# Side-chain changes in a minibinder against a Comamonadaceae lysozyme

Target, lysozyme from Comamonadaceae: MAVTSAILAAWMLAEGFSAEPIIPTKGDVPTIGHGATHYEDGTRVRMDDPPITRQRAYDLAYNILDKTYAACVRKSLGETLVLPEEFGIAVDFAGQYGCAKWNSSSMRKKTQEGDYKGACHSYPLYKFSAGYDCSTPGNKRCGGVWARSLKREADCLKAQP

Starting minibinder: DILELFRMNIDELVKYAREKLGFSDEEIEKVKKEAQEMLDEQEGLSDEEREENYRVALAAFVDEAAAARQ

Nothing here was measured: all structures and effects on binding are computed predictions.

## Binder helices 3 and 4

The first variant combines E41R and A60S and is predicted to be neutral, so the starting design remains the parent sequence. Binder Glu41 forms a salt bridge with target Lys151, whereas Arg41 finds no lasting partner. Binder Ala60 rests on target Ser5 and hydrogen-bonds to it through the backbone; Ser60 only grazes Ser5, Ala6 and Ala9. New packing elsewhere, on target Tyr62 and Met12, may offset these losses.

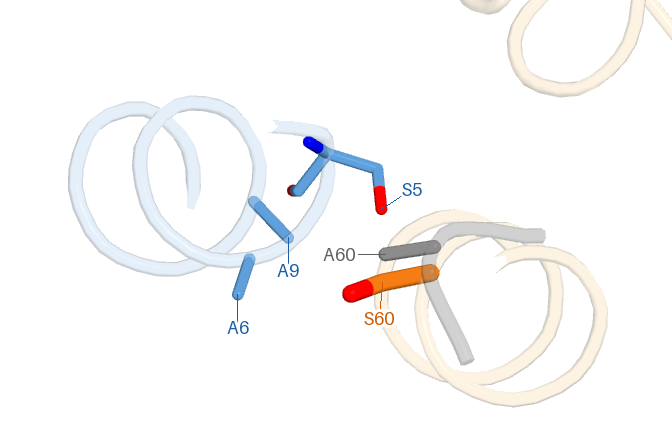
A60S beside target Ser5, Ala6 and Ala9, with the old side chain gray, the new one orange and target residues blue. Dashes in these pictures mark polar contacts in a single prediction; the discussion ignores those that don't recur across predictions.

With V56I, the modelled interface improves, and this variant becomes the parent sequence. Val56, on binder helix 4, lies against target Ala9 and Leu13. Isoleucine keeps both and also reaches Met12, suggesting that its extra carbon fills this nonpolar patch more completely.

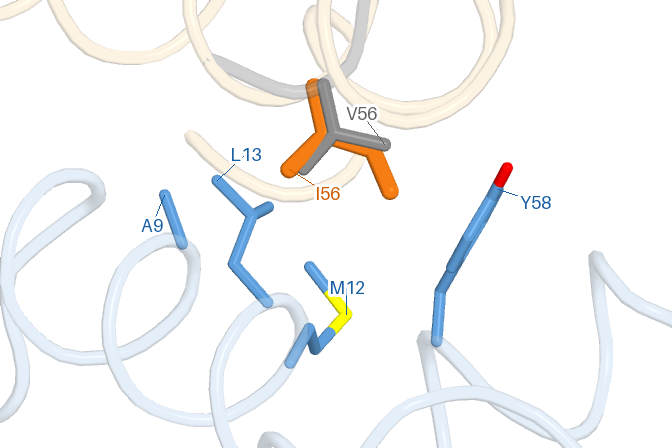
V56I with target Ala9, Met12, Leu13 and Tyr58.

E52R is expected to hurt and is not kept. Binder Glu52, also on helix 4, makes a salt bridge with target Arg54 and a hydrogen bond to Tyr58. Arginine leaves both and lies against target Phe17, plausibly because Arg54 repels its positive charge.

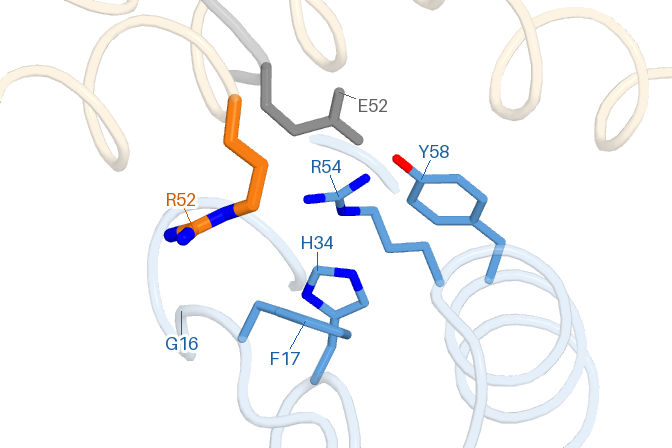
E52R with target Phe17, Arg54 and Tyr58.

A60Y is predicted to be strongly deleterious and is discarded. The binder's small Ala60 sits directly against target Ser5, and with tyrosine there the complex cannot be modelled reliably. A bulky ring probably lacks room where the helices approach so closely.

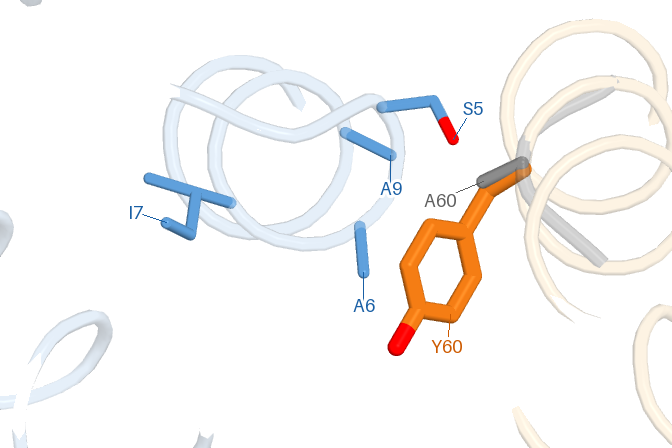
A60Y laid onto the parent's pose, near target Ser5, Ala6 and Ala9.

E52V leaves predicted binding about the same, and the parent sequence stands. Binder Val52 still touches target Arg54 but forms neither the salt bridge nor the hydrogen bond to Tyr58. Meanwhile, binder Ile56 gains packing on target Tyr58, and binder Glu64 a hydrogen bond to target Ser5. The salt bridge thus appears dispensable, which supports repulsion as the problem with arginine.

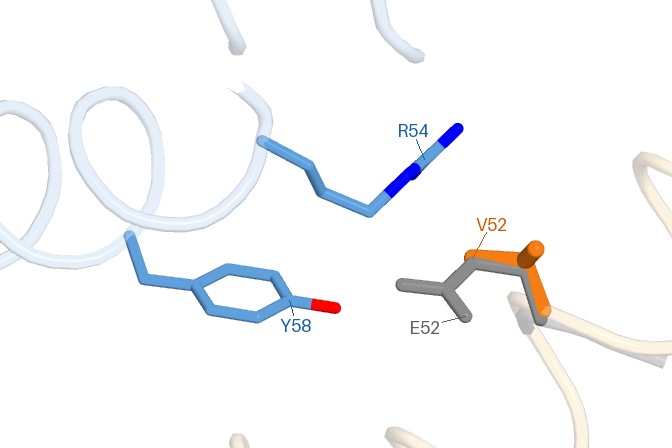
E52V with target Arg54 and Tyr58.

## Binder helix 1 and the polar rim

F6K is expected to give a much weaker binder and is dropped. Phe6, on binder helix 1, nestles among target Ser5, Leu8, Met12 and Tyr58, while the lysine variant has no dependable bound arrangement. The likely cost is burying a charge in a largely hydrophobic site.

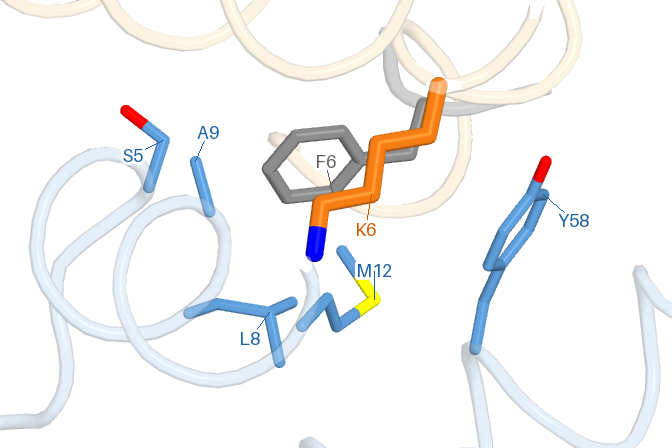
F6K laid onto the parent's pose, near target Leu8, Met12 and Tyr58.

When E41Y and E64P are combined, the modelled interface deteriorates sharply, and neither is retained. In the parent sequence, binder Glu41 pairs with target Lys151 and binder Glu64 touches target Ala6. The variant's placement is too uncertain to assign contacts. Proline could distort helix 4, but its effect cannot be separated from the tyrosine's.

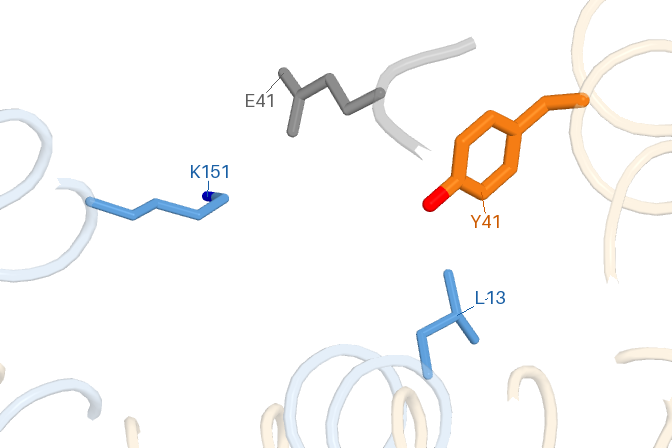
E41Y laid onto the parent's pose, near target Leu13 and Lys151.

Together, E4A and F6M are predicted to be beneficial, and both enter the parent sequence. Binder position 4 has no persistent target contact as either residue. The flexible Met6 keeps the ring's contacts with target Leu8, Met12 and Tyr58, though not Ser5. Binder Ile2 now reaches target Leu8, and binder Met38 reaches target Ala9 and Ala10. The surfaces may settle together better, but neither change can be credited alone.

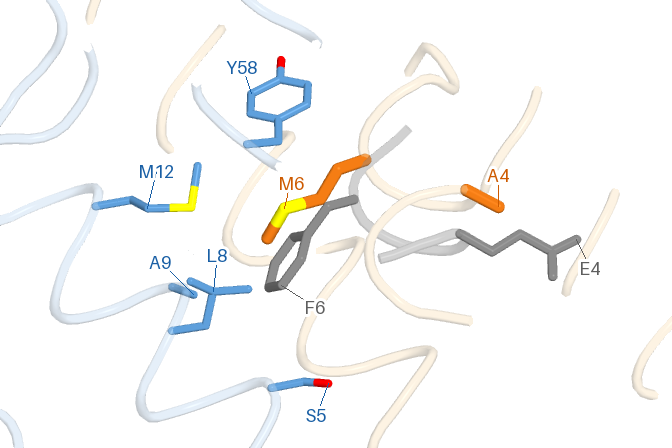
F6M and E4A, with target Leu8, Met12 and Tyr58.

The pair M6I and F61L is expected to hurt and is set aside. Binder Ile6 holds target Met12 and Tyr58 but loses Leu8, and binder Leu61 loses the phenylalanine's glancing contact with target Ala6. Other packing, on target Ala9, Asp59 and Tyr62, also thins, although binder Arg7 gains a hydrogen bond to target Gln55. Branched isoleucine may fit less well than methionine, but either change could be responsible.

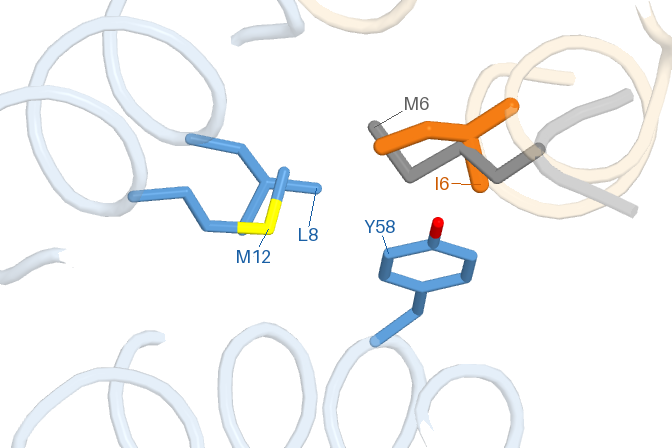
M6I with target Leu8, Met12 and Tyr58.

A variant carrying N53E and E64D is predicted to be strongly deleterious and is not adopted. Binder Glu53 keeps the asparagine's contact with target Leu13 and adds a salt bridge to Arg54. The binder's shorter Asp64 still bonds to the backbone of target Ser5 and Ala6 but loses the hydrogen bond to Thr4. Binder Ile2 and Leu3 slip off target Leu8 and Tyr58, respectively, and binder Gln42 loses its hydrogen bond to the target's Leu13 backbone. Whichever change causes them, these scattered losses seem to outweigh the new salt bridge.

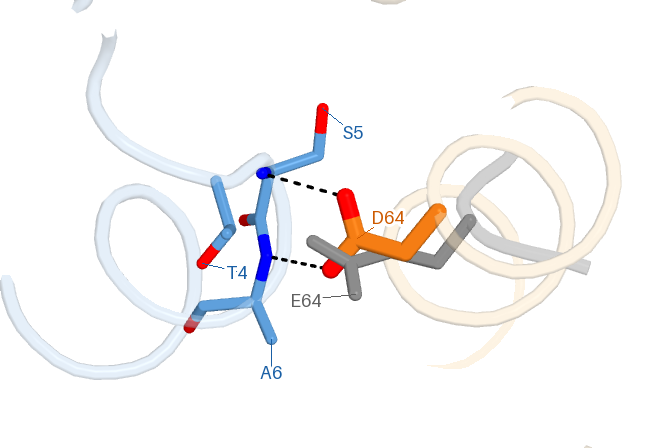
E64D with target Thr4, Ser5 and Ala6.

## Around target Tyr58

R55K is expected to help and is carried forward. Arginine and lysine at this position on binder helix 4 both hydrogen-bond to target Tyr58, so the local contact does not explain the gain. The effect may be indirect, since binder Arg7 adds packing on that tyrosine and a hydrogen bond to the backbone of target Gln55.

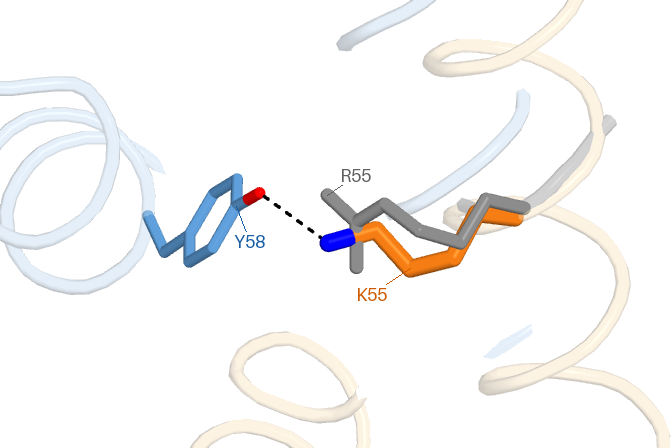
R55K with target Tyr58.

The reversion M6F is predicted to be neutral, so methionine stays. The binder's restored ring adds contacts with target Ser5 and Ala9, but the backbone hydrogen bond to Tyr58 disappears. Binder Arg7 gives up its new contacts, and binder Ile2 leaves target Leu8. Either hydrophobic residue appears to serve, which cautions against attributing the earlier gain to F6M alone.

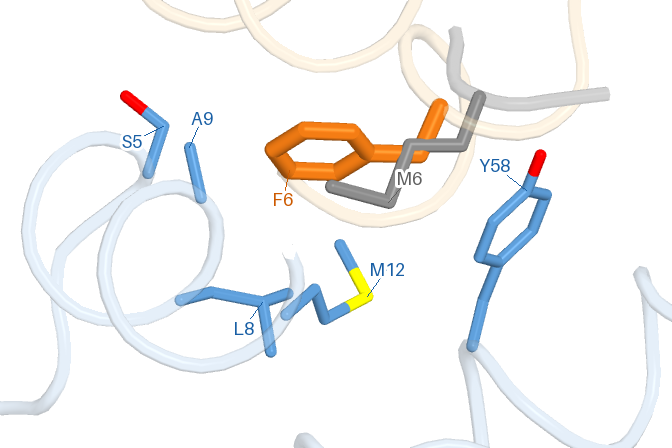
M6F with target Ser5, Leu8, Ala9, Met12 and Tyr58.

Another reversion, I56V, is expected to yield a weaker binder, and isoleucine is retained. Binder Val56 still touches target Ala9, Met12 and Leu13 but falls short of Tyr58, which also loses its contact with binder Arg7. Again, the larger side chain seems to fill this patch better.

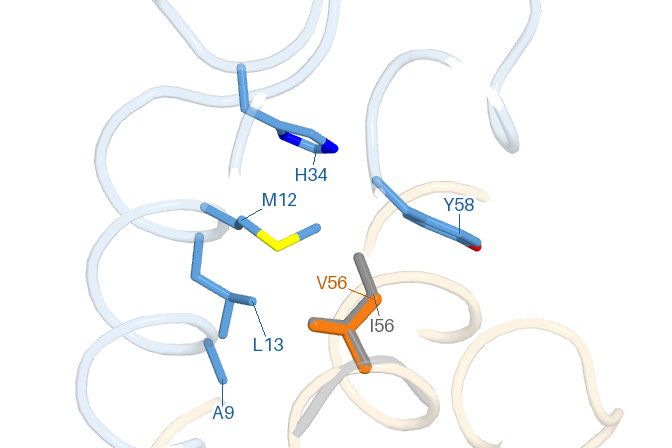
I56V with target Ala9, Met12, Leu13 and Tyr58.

With M6R, the modelled interface deteriorates greatly, and the change is rejected. Binder Arg6 remains against target Tyr58 but abandons Leu8 and Met12, bonding instead to the backbone of Arg54. Nearby, binder Ile2 and Leu3 lose packing too. As with lysine, a charged side chain appears ill suited to this hydrophobic site.

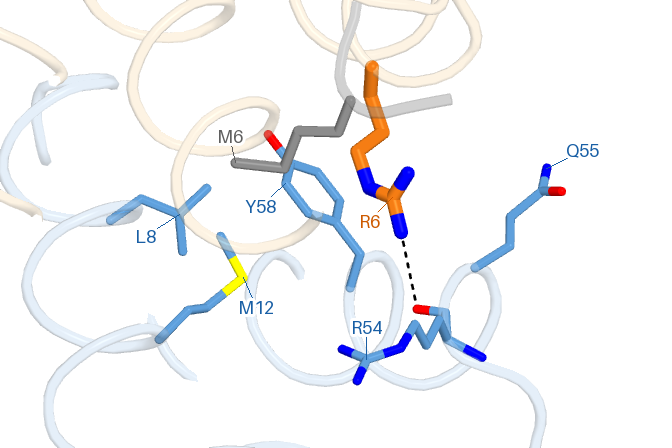
M6R with target Leu8, Met12, Arg54 and Tyr58.

## The target's N-terminal end and charged edge

A60Y, now made in the current parent sequence, is expected to hurt severely and is again discarded. Binder Ala60 still rests on target Ser5, and tyrosine once more leaves no trustworthy model of the complex. The intervening changes apparently create no room for a ring.

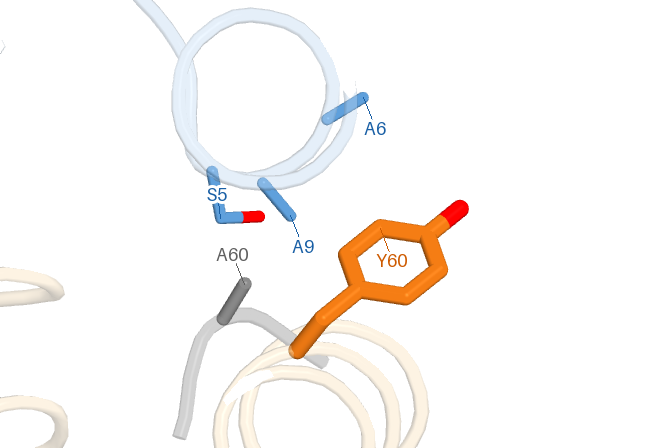
A60Y with target Ser5, Ala6 and Ala9.

E64R is predicted to be neutral, leaving the parent sequence as it is. Binder Glu64 hydrogen-bonds to target Thr4 and the backbone of Ser5 and Ala6, a common arrangement for a carboxylate facing the start of a helix. Arginine merely brushes Ala6, and binder Ile2 loses target Tyr62. The contacts do not explain why these losses cost so little.

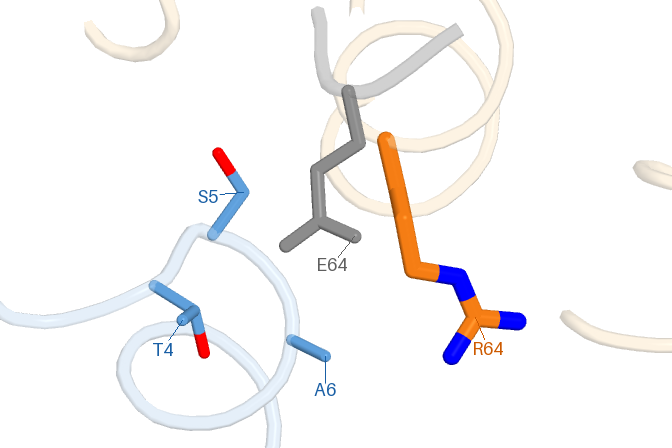
E64R with target Thr4, Ser5 and Ala6.

Combining R7Y with E52K is predicted to be deleterious, and neither is kept. Binder Tyr7 still lies against target Gln55 and Tyr58, but it trades the Asp59 salt bridge for a hydrogen bond and loses the bond to the Gln55 backbone. Binder Lys52 touches target Arg54 without the glutamate's salt bridge or its hydrogen bond to Tyr58. Repulsion would agree with E52R, although the two changes are not separated here.

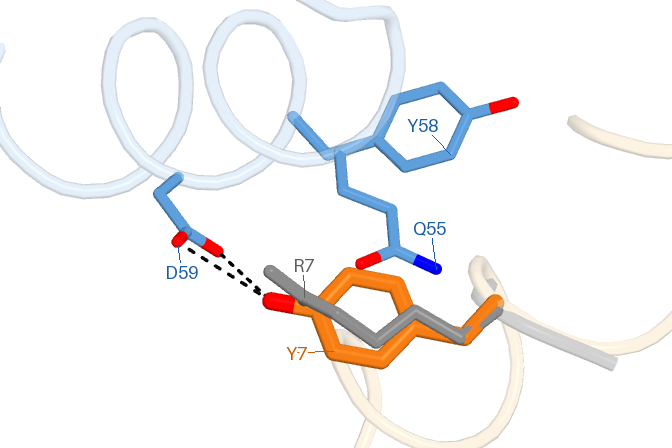
R7Y with target Gln55, Tyr58 and Asp59.

## The whole interface

The best design carries E4A, F6M, R55K and V56I. Its interface is modelled with confidence, and it is expected to be a much stronger binder than the starting design.

Final sequence: DILALMRMNIDELVKYAREKLGFSDEEIEKVKKEAQEMLDEQEGLSDEEREENYKIALAAFVDEAAAARQ

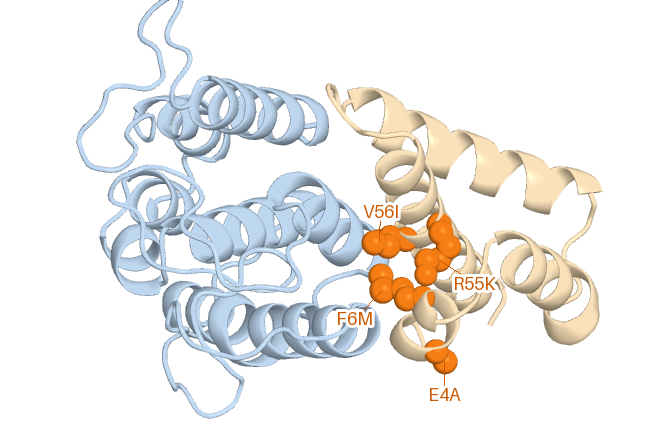
The final complex, with the target pale blue, the binder pale orange and side chains that differ from the start as orange spheres.

The predictions favor hydrophobic coverage of target Leu8, Ala9, Met12, Leu13 and Tyr58. On the binder, that means methionine or phenylalanine at position 6 and isoleucine over valine at 56, supported by Ile2, Leu3 and Met38. They also favor a small residue at binder position 60, against target Ser5, and lysine over arginine at 55, beside target Tyr58.

Around this core, binder Arg7 pairs with target Asp59, though its contribution is not tested alone. The polar bonds of binder Glu41, Glu52 and Glu64 appear more negotiable, since each residue is replaced in a variant predicted to be neutral.

The predictions argue against a positive charge at binder position 6 or 52 and a bulky ring at 60. They also disfavor E41Y with E64P, M6I with F61L, and N53E with E64D, without showing which member of each pair is responsible.